The target is a bacterial MoxR-like ATPase, or possibly one domain of it. Its binding site centres on a largely hydrophobic group of β-strands with backbone available for pairing, flanked by loops and by helices bearing several arginines.

Target sequence: MLRDWEATKTDVFSEEFLLQRPLLTAIRRTEPTVLLIDETDKADIEIEGLLLEVLSDFAVTVPELGTLTATRAPFVLLTSNATRELSEALKRRCLYLHIDFPTPELERRILLSRVPELPEHFAEELVRIIGVLRGMQLKKVPSIAETIDWGRTVLALGLDTIDDAVVAATLGVVLKHQSDQQRATGELRLN

The starting design is an 84-residue minibinder: QGTYDFFIPRPGIPADNNLPEKKEFLRRMQEYFDELMLAFPDASTSTIAGAAATLVLEDQGFDPELEGDADEVRDVLRRFKASR

Structure prediction before any mutation:
């Protein structure tokens, strides 16, 4: 009955076709419906136009069927990696939640929860460095998952302290692009 | 991770982020979001956002159906409710 939709894991033209089916399903339901659309920041202008029609008019236009209007307005949840800023027209029709990375205190709690043998002062230092990395305009900013992997790596090395040499040697755990590693290596040494 | 934009339909209520009901929804959603991030740090932020929004809707007395990219959201919700 329910159909999963992964619009952001295919090319743009495939995404447009896949988007129409979940949108059509959602606007024709009589029960309360949550429509989850993932990674909309990779959508092109035609995908954005389709979303605007749904969010503004509660309708979907299908070439063979014409314009279909909603029986009940769905709750539409859009996600974005912020790679491309959404248009103002779309933002006015969405509930916009800006979700920052966790506070250092929350991230330290998550890290220690997942790597309980990690010393607290190591967790504090790793979280601090992660925060510095997130300020460097990298191609791919490290997530909480990378922080956890880093904690596991440092714990496995059995270190007394986390110094510049340790950071340089383990940087590839948290930064996967060579350009990001090069930028971080330069900036951390200057700091 | 990044910024999330989404639309919250309620019967008879216009889509306007400045409405007190939308602000309260966002506040409660942020509380669930933080809690879910601690419990499920390997889940994507989109999954966590979807689960948080669903929990707030359920608190308001709705029993929503999930459409689209919802399998991970269902799993997070199931595991979260089992742990309460």
């Amino acid at each position: 009955m329910l159909r999963d939709w992964e619009a952001t894991k295919t090319d743009v033209f495939s995404e447009e076709f896949l988007l129409q089916r979940p949108l059509l399903t959602a606007i024709r339901r009589t029960e309360p419906t949550v429509l989850l659309i993932d990674e909309t920041d990779k959508a092109d202008i035609e995908i954005e136009g389709l979303l605007l029609e749904v969010l503004s008019d509660f309708a979907v236009t299908v070439p063979e069927l014409g314009t279909l209007t909603a029986t009940r307005a769905p709750f539409v949840l859009l996600t974005s990696n912020a790679t491309r800023e959404l248009s103002e027209a779309l933002k006015r029709r969405c509930l916009y939640l800006h979700i920052d990375f966790p506070t250092p205190e929350l991230e330290r709690r998550i890290l220690l929860s997942r790597v309980p043998e990690l010393p607290e002062h190591f967790a504090e230092e790793l979280v601090r460095i992660i925060g510095v990395l997130r300020g460097m305009q990298l191609k791919k900013v490290p997530s909480i998952a990378e922080t956890i992997d880093w904690g596991r790596t440092v714990l496995a090395l059995g270190l007394d302290t986390i110094d510049d040499a340790v950071v340089a040697a383990t940087l590839g755990v948290v930064l996967k692009h060579q350009s990001d590693q090069q930028r971080a290596t330069g900036e951390l040494r200057l700091n | 991770q990044g910024t999330y934009d989404f639309f919250i339909p309620r019967p008879g209520i216009p889509a306007d982020n400045n409405l007190p009901e939308k602000k309260e929804f966002l506040r409660r959603m942020q509380e669930y979001f933080d809690e879910l991030m601690l419990a499920f740090p390997d889940a994507s932020t989109s999954t966590i956002a979807g689960a948080a929004a669903t929990l707030v809707l359920e608190d308001q007395g709705f029993d929503p159906e999930l459409e689209g990219d919802a399998d991970e959201v269902r799993d997070v919700l199931r595991r979260f409710k089992a742990s309460r």

The binder's first strand lies against target residues Phe75 and Cys94 to Tyr96, while its second pairs with the target backbone from Pro32 to Leu36. Its first two helices cover the target's Phe75, Leu95, Leu97 and Ile99. Each mutant is compared with the baseline, the best design up to that point, and every mutation is in the binder. All structures and outcomes here are computed predictions, not laboratory measurements.

## Mutant 1: P9R

Let's talk about P9R, which is predicted to help binding greatly. Pro9, in the binder's first strand, only grazes target Phe75 and Val76. Arg9 forms a backbone hydrogen bond with target Val76, lies against Leu55, Phe58 and Arg93, and bonds through its side chain to the Leu55 backbone. Binder Arg10 and Pro11 also gain contacts.

Proline has no amide hydrogen to donate, so arginine probably both extends the strand pairing and adds a long anchoring side chain. This mutant becomes the baseline.

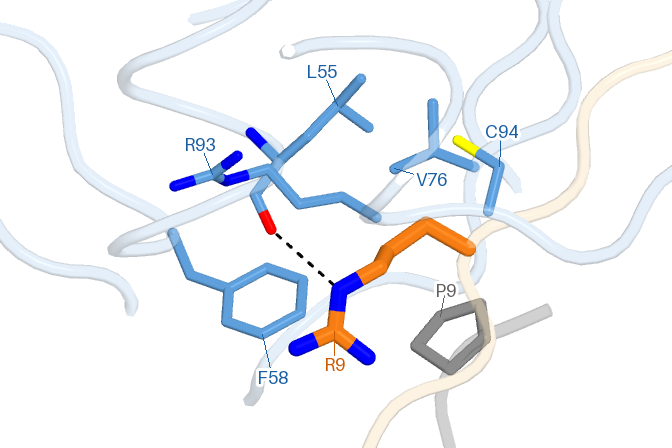
P9R, with the old side chain in gray laid onto the new pose, the new one in orange, and target Leu55, Phe58, Val76 and Arg93 in blue. Dashes in these pictures mark polar contacts in a single prediction; a bond that most other predictions lack is treated as absent in the text.

## Mutant 2: F7L and V73Y

The mutant carrying F7L and V73Y is classified as reducing predicted affinity. In the first strand, Leu7 keeps the contacts of Phe7, including target Leu78, Leu86 and Tyr96, and adds Leu90. In the third helix, Tyr73 touches target Leu36 as valine does.

However, binder Asp69 loses its hydrogen bonds to the backbone of target Leu36 and Asp38. The bulky tyrosine may displace that binder loop, but the two mutations' effects cannot be separated. Neither is kept.

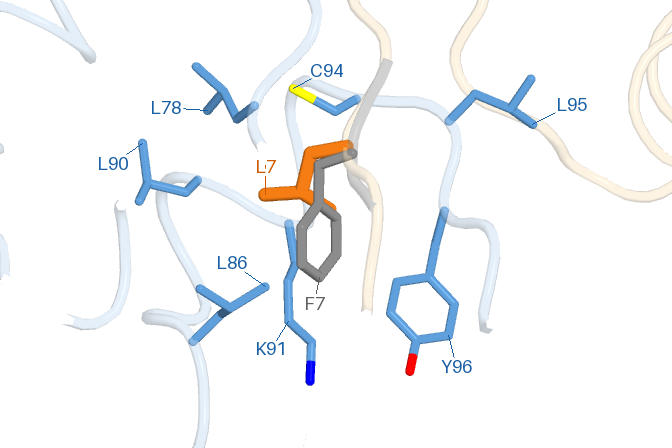
F7L among target Leu78, Leu86, Leu90, Lys91, Cys94 and Tyr96.

## Mutant 3: R10A and E65Y

R10A and E65Y in the binder weaken modelled binding. Ala10, in the loop after the first strand, still touches target Phe75. Tyr65, in the second strand, preserves the backbone bonds to target Pro32 and Val34 and the contact with Arg29, while shedding an approach to the like-charged target Glu31.

Removing that repulsion might be expected to help, so the contacts do not explain the loss. The baseline stands.

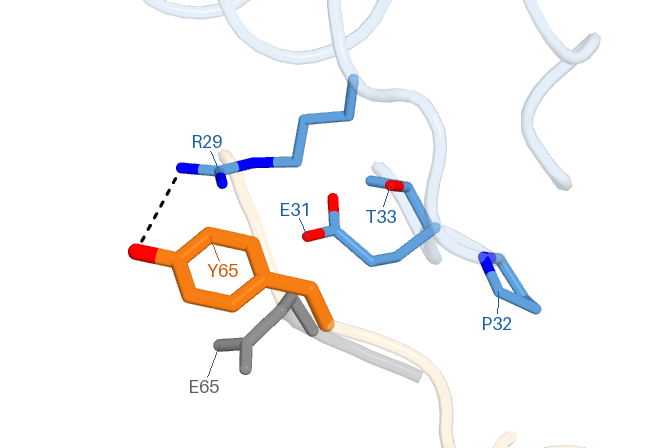
E65Y beside target Arg29, Glu31, Pro32 and Thr33.

## Mutant 4: V73L

If V73L is introduced, binding is expected to weaken. Val73 in the third helix rests against target Leu36, whereas leucine finds no lasting contact. Binder Asp69 again loses its hydrogen bonds to target Leu36 and Asp38, and binder Ser46 leaves target Thr79. New contacts from binder Asp5 and Asn17 do not compensate.

Compact valine may suit the neighbouring backbone pairing better in this setting, and it stays.

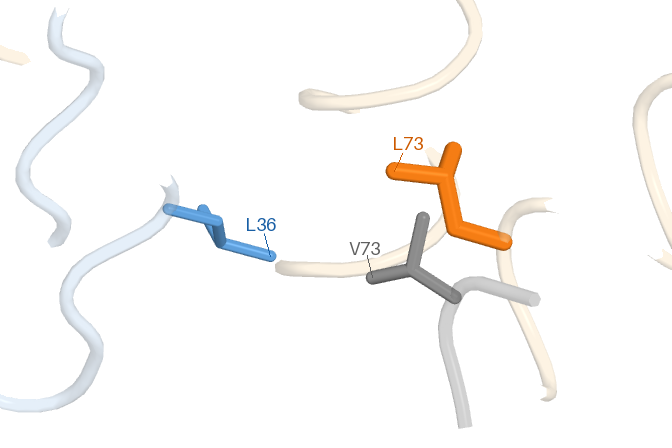
V73L shown with target Leu36.

## Mutant 5: A53D

Consider A53D, which is predicted to hurt binding badly. Ala53, in the second helix, sits against target Phe75. Aspartate still touches the ring, but binder Phe25 no longer does, and binder Ser46 and Pro64 lose contact with target Thr79 and Val34, respectively.

The likely cause is the cost of taking a carboxylate out of water and placing it in a hydrophobic cluster. Alanine is retained.

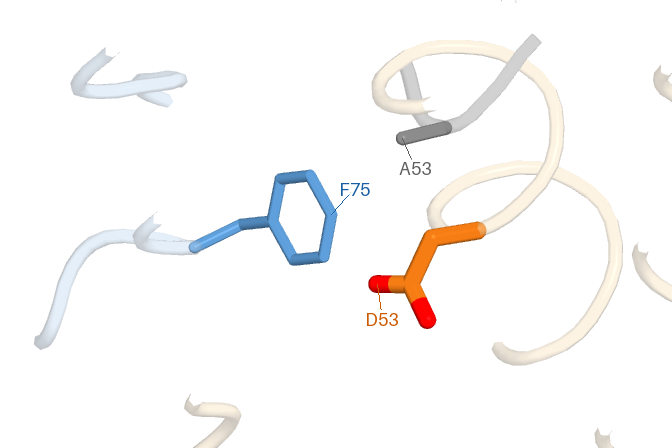
A53D next to target Phe75.

## Mutant 6: R9N

For R9N, the computed classification is strongly affinity-reducing. Asn9 keeps the first strand's backbone bond to target Val76, still touches Leu55, and adds a hydrogen bond to the backbone of target Arg93. It gives up arginine's bond to the Leu55 backbone and its packing against Phe58 and Arg93.

Strand pairing alone therefore seems insufficient here, and arginine's reach probably matters too. Arg9 remains in the baseline.

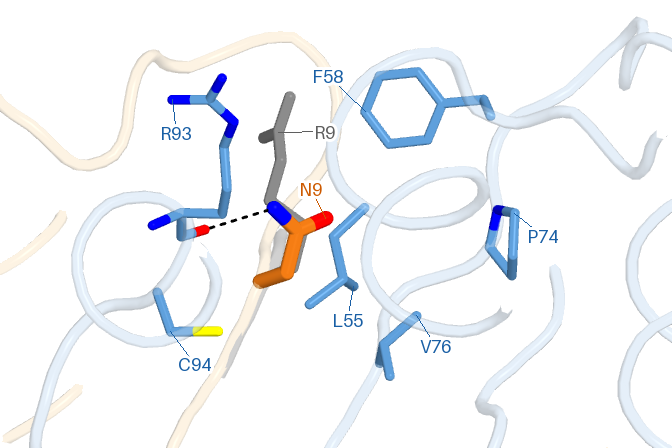
R9N with target Leu55, Phe58, Val76 and Arg93.

## Mutant 7: K22N

K22N in the binder greatly strengthens predicted binding. Lysine and asparagine at this first-helix position both touch target Leu95, so the visible changes lie elsewhere. Binder Arg10 and Asn17 now reach Leu95 too, and binder Ala15 meets target Cys94, although Arg9 loses its contact with target Arg93.

Removing a long, positively charged side chain may let the binder's loop settle beside this basic stretch of the target. K22N joins P9R in the baseline.

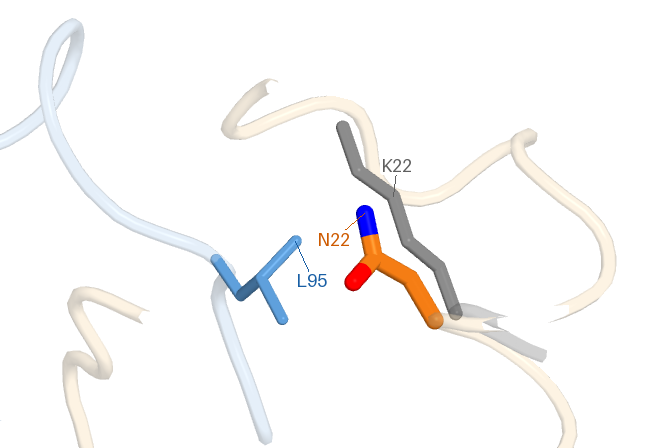
K22N against target Leu95.

## Mutant 8: Y4V

If Y4V is introduced, predicted binding stays about the same. Tyr4, early in the first strand, touches target Asn81, while valine leans on target Ile99 instead. Both make the backbone hydrogen bond with Ile99.

Valine suits β-strands, and the preserved pairing plausibly matters more than the aromatic ring. The baseline is unchanged.

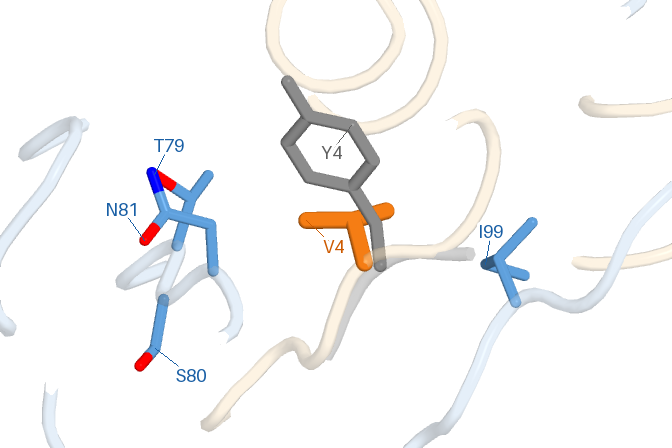
Y4V near target Thr79, Ser80, Asn81 and Ile99.

## Mutant 9: F7W

Now take F7W, which makes no clear difference to modelled binding. Trp7 keeps the first strand's backbone bond to target Leu78 and occupies the same patch of Leu78, Leu86, Lys91, Cys94 and Tyr96, losing only phenylalanine's contact with Thr83.

The patch appears to accommodate a larger ring without rewarding it, and Phe7 stays.

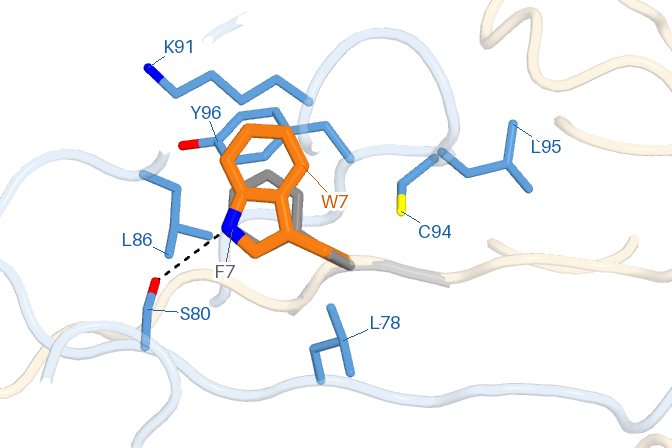
F7W among target Leu78, Leu86, Lys91, Cys94 and Tyr96.

## Mutant 10: R9Y and M29Y

The pair R9Y and M29Y is classified as lowering predicted affinity. In the first strand, Tyr9 retains backbone pairing with target Val76 and touches Leu55 and Arg93, but lacks the bond to the Leu55 backbone and the Phe58 contact. In the first helix, Tyr29 meets target Leu97 as methionine does. Binder Ile8 and Asn17 both lose target Leu95.

The losses at position 9 echo R9N, though M29Y may contribute. Neither mutation is carried forward.

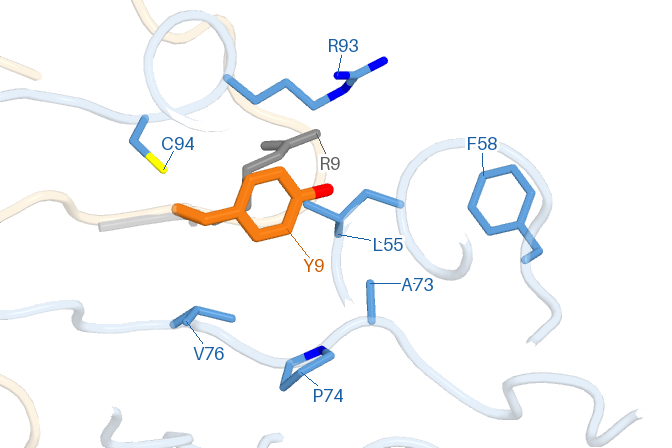
R9Y with target Leu55, Phe58, Val76 and Arg93.

## Mutant 11: E65A

E65A in the binder leaves computed binding essentially as it is. Ala65 keeps the second strand's backbone bonds to target Pro32 and Val34 and still touches Arg29 and Glu31, now without a like charge beside the latter. Binder Glu67 loses contact with target Pro22.

Position 65 seems to contribute mainly through its backbone. The baseline keeps glutamate.

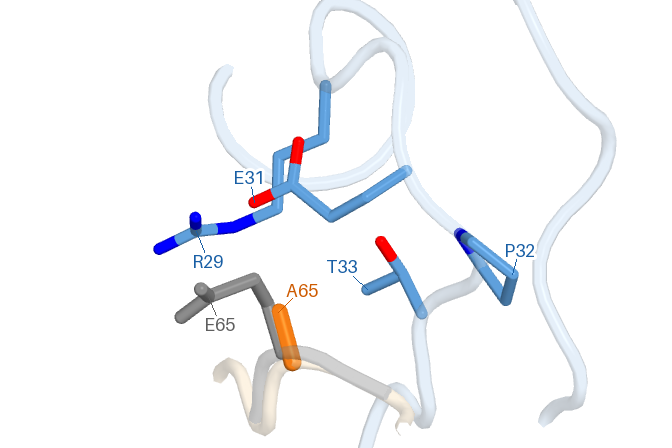
E65A beside target Arg29, Glu31, Pro32 and Thr33.

## Mutant 12: F62L

With F62L introduced, binding is expected to stay about level. Phe62 lies in the loop before the binder's second strand and rests on target Pro32, as does its leucine replacement.

An aliphatic side chain apparently covers this small nonpolar surface as well as a ring does. The mutation is not adopted.

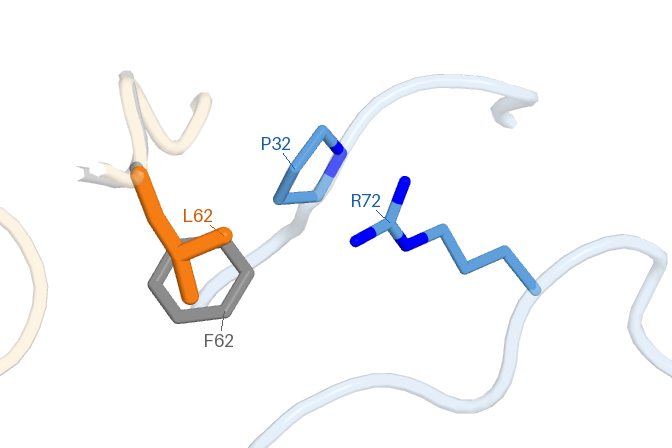
F62L with target Pro32 and Arg72.

## Mutant 13: G2Y and N22S

Let's turn to G2Y and N22S, which together hardly change predicted binding. Gly2, near the binder's amino terminus, only brushes target Phe101 and Ser143, whereas tyrosine lies along target Ile99 to Pro102. In the first helix, Ser22 maintains the contact with target Leu95, which binder Leu26 gains and Ile8 loses.

The added contacts bring no net benefit. Serine may be another acceptable small polar residue at position 22, unless the two effects cancel. The baseline stands.

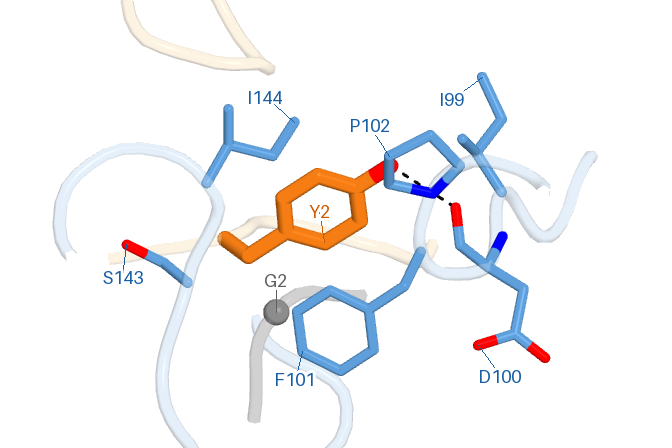
G2Y alongside target Ile99, Asp100, Phe101 and Pro102.

## Mutant 14: P41Q

For P41Q, the predicted classification is affinity-neutral. Pro41 sits in the loop between the binder's first two helices and touches target Arg114. Glutamine does the same, with no new hydrogen bond.

Proline's rigidity seems dispensable here, but replacing it offers no advantage, so it stays.

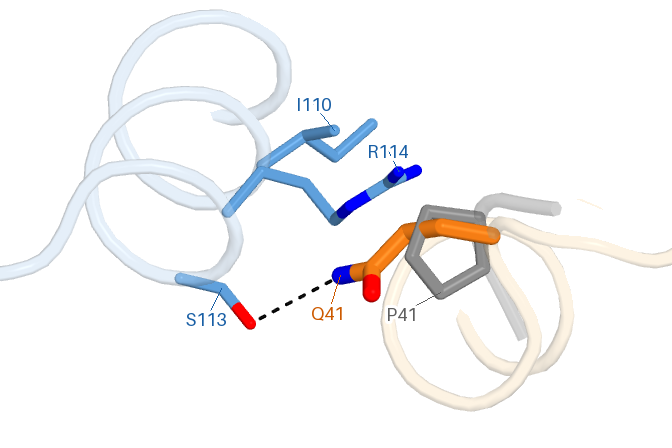
P41Q near target Ile110, Ser113 and Arg114.

## Mutant 15: P64I and V73L

P64I and V73L in the binder leave modelled binding much as before. Just ahead of the second strand, Ile64 keeps proline's contacts with target Pro32 and Val34 but drops Thr83. In the third helix, Leu73 only skims target Leu36. Binder Asp69 loses its hydrogen bond to target Asp38, while binder Glu65 gains a salt bridge with target Arg29.

Unlike with V73L alone, the backbone bond from Asp69 to Leu36 survives. That may explain the milder outcome, although both the baseline and position 64 differ. Neither mutation is kept.

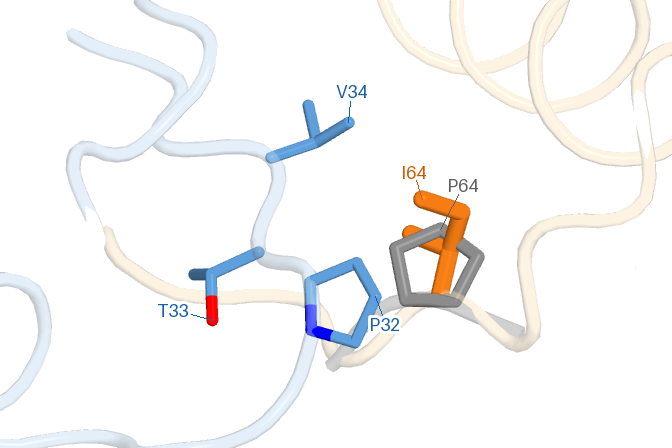
P64I against target Pro32, Thr33 and Val34.

## Mutant 16: L66N and G68T

If L66N and G68T are introduced, predicted binding remains about the same. Asn66, in the second strand, touches target Val34 as leucine does. In the following loop, Gly68 has little contact, whereas threonine lies against target Leu36 and hydrogen-bonds to its backbone.

The new bond might offset the loss of leucine's hydrophobic surface, or both changes might be minor. The baseline is retained.

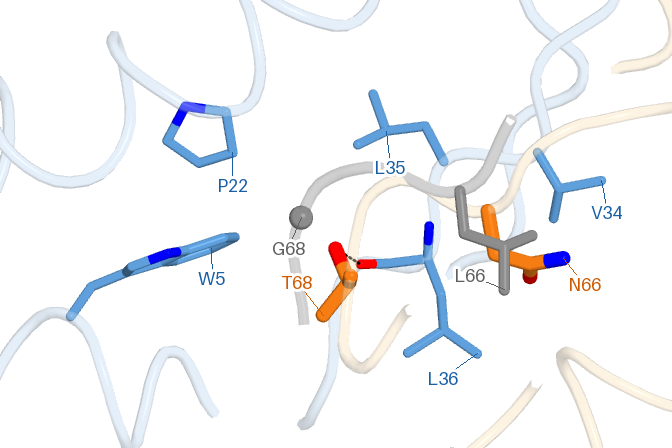
G68T and L66N with target Pro22, Val34, Leu35 and Leu36.

## Mutant 17: Y4V and F6A

Let's look at Y4V with F6A, a pair predicted to help binding. Both lie in the first strand. Val4 trades target Asn81 for Thr79 and Ile99 while keeping its backbone bond. Ala6 still pairs with target Leu97 but gives up phenylalanine's contacts with Leu77, Thr79 and Ile99. Binder Ser46 gains a hydrogen bond to target Thr79, and binder Asp5 now touches target Ser80.

Y4V alone is neutral on this baseline, which points to F6A, either by itself or in concert with valine. Removing the ring may relieve crowding around Thr79. Both mutations are carried forward.

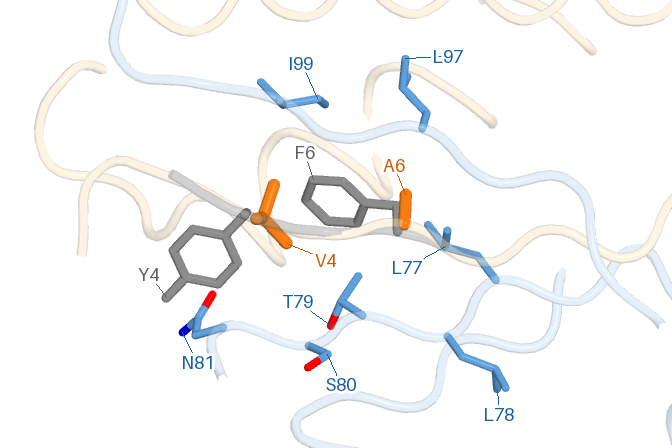
F6A and Y4V among target Leu77, Thr79, Ser80, Leu97 and Ile99.

## The resulting design

The best design combines Y4V, F6A, P9R and K22N: QGTVDAFIRRPGIPADNNLPENKEFLRRMQEYFDELMLAFPDASTSTIAGAAATLVLEDQGFDPELEGDADEVRDVLRRFKASR

It is predicted to bind far better than the starting design, and its interface is modelled with confidence.

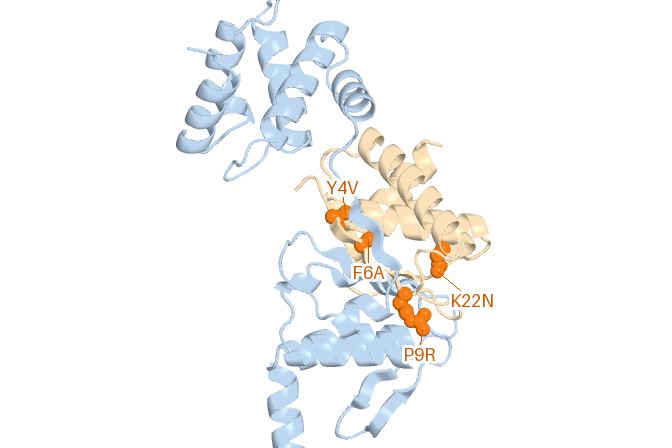
The whole final complex, with the target in pale blue, the binder in pale orange, and side chains that differ from the start as orange spheres.

## What the target wants

The predictions favor a binder held by two paired strands. Binder residues 4 to 9 bond to the target backbone along Val76 to Ser80 on one side and Leu95 to Ile99 on the other. Binder residues 65, 67 and 69 pair with target Pro32 to Leu36, supported by a salt bridge from binder Glu67 to target Arg29.

Among the binder's side chains, they favor arginine at position 9, reaching target Leu55 and Phe58, and an aromatic ring at 7. Valine at 4 with alanine at 6 fares better than two rings, and a short, uncharged polar residue suits 22. Nonpolar residues at 8, 25, 26, 29, 33, 53 and 57 cover target Phe75, Leu95, Leu97 and Ile99, though most of these positions are untested. Positions 41, 62 and 65 each tolerate the single substitution tried.

The models argue against proline or asparagine at 9, lysine at 22 and aspartate at 53, and suggest caution with anything larger than valine at 73. Extra contacts alone do not reliably raise predicted affinity, so side chains are best chosen to leave the backbone pairing and hydrophobic cover intact.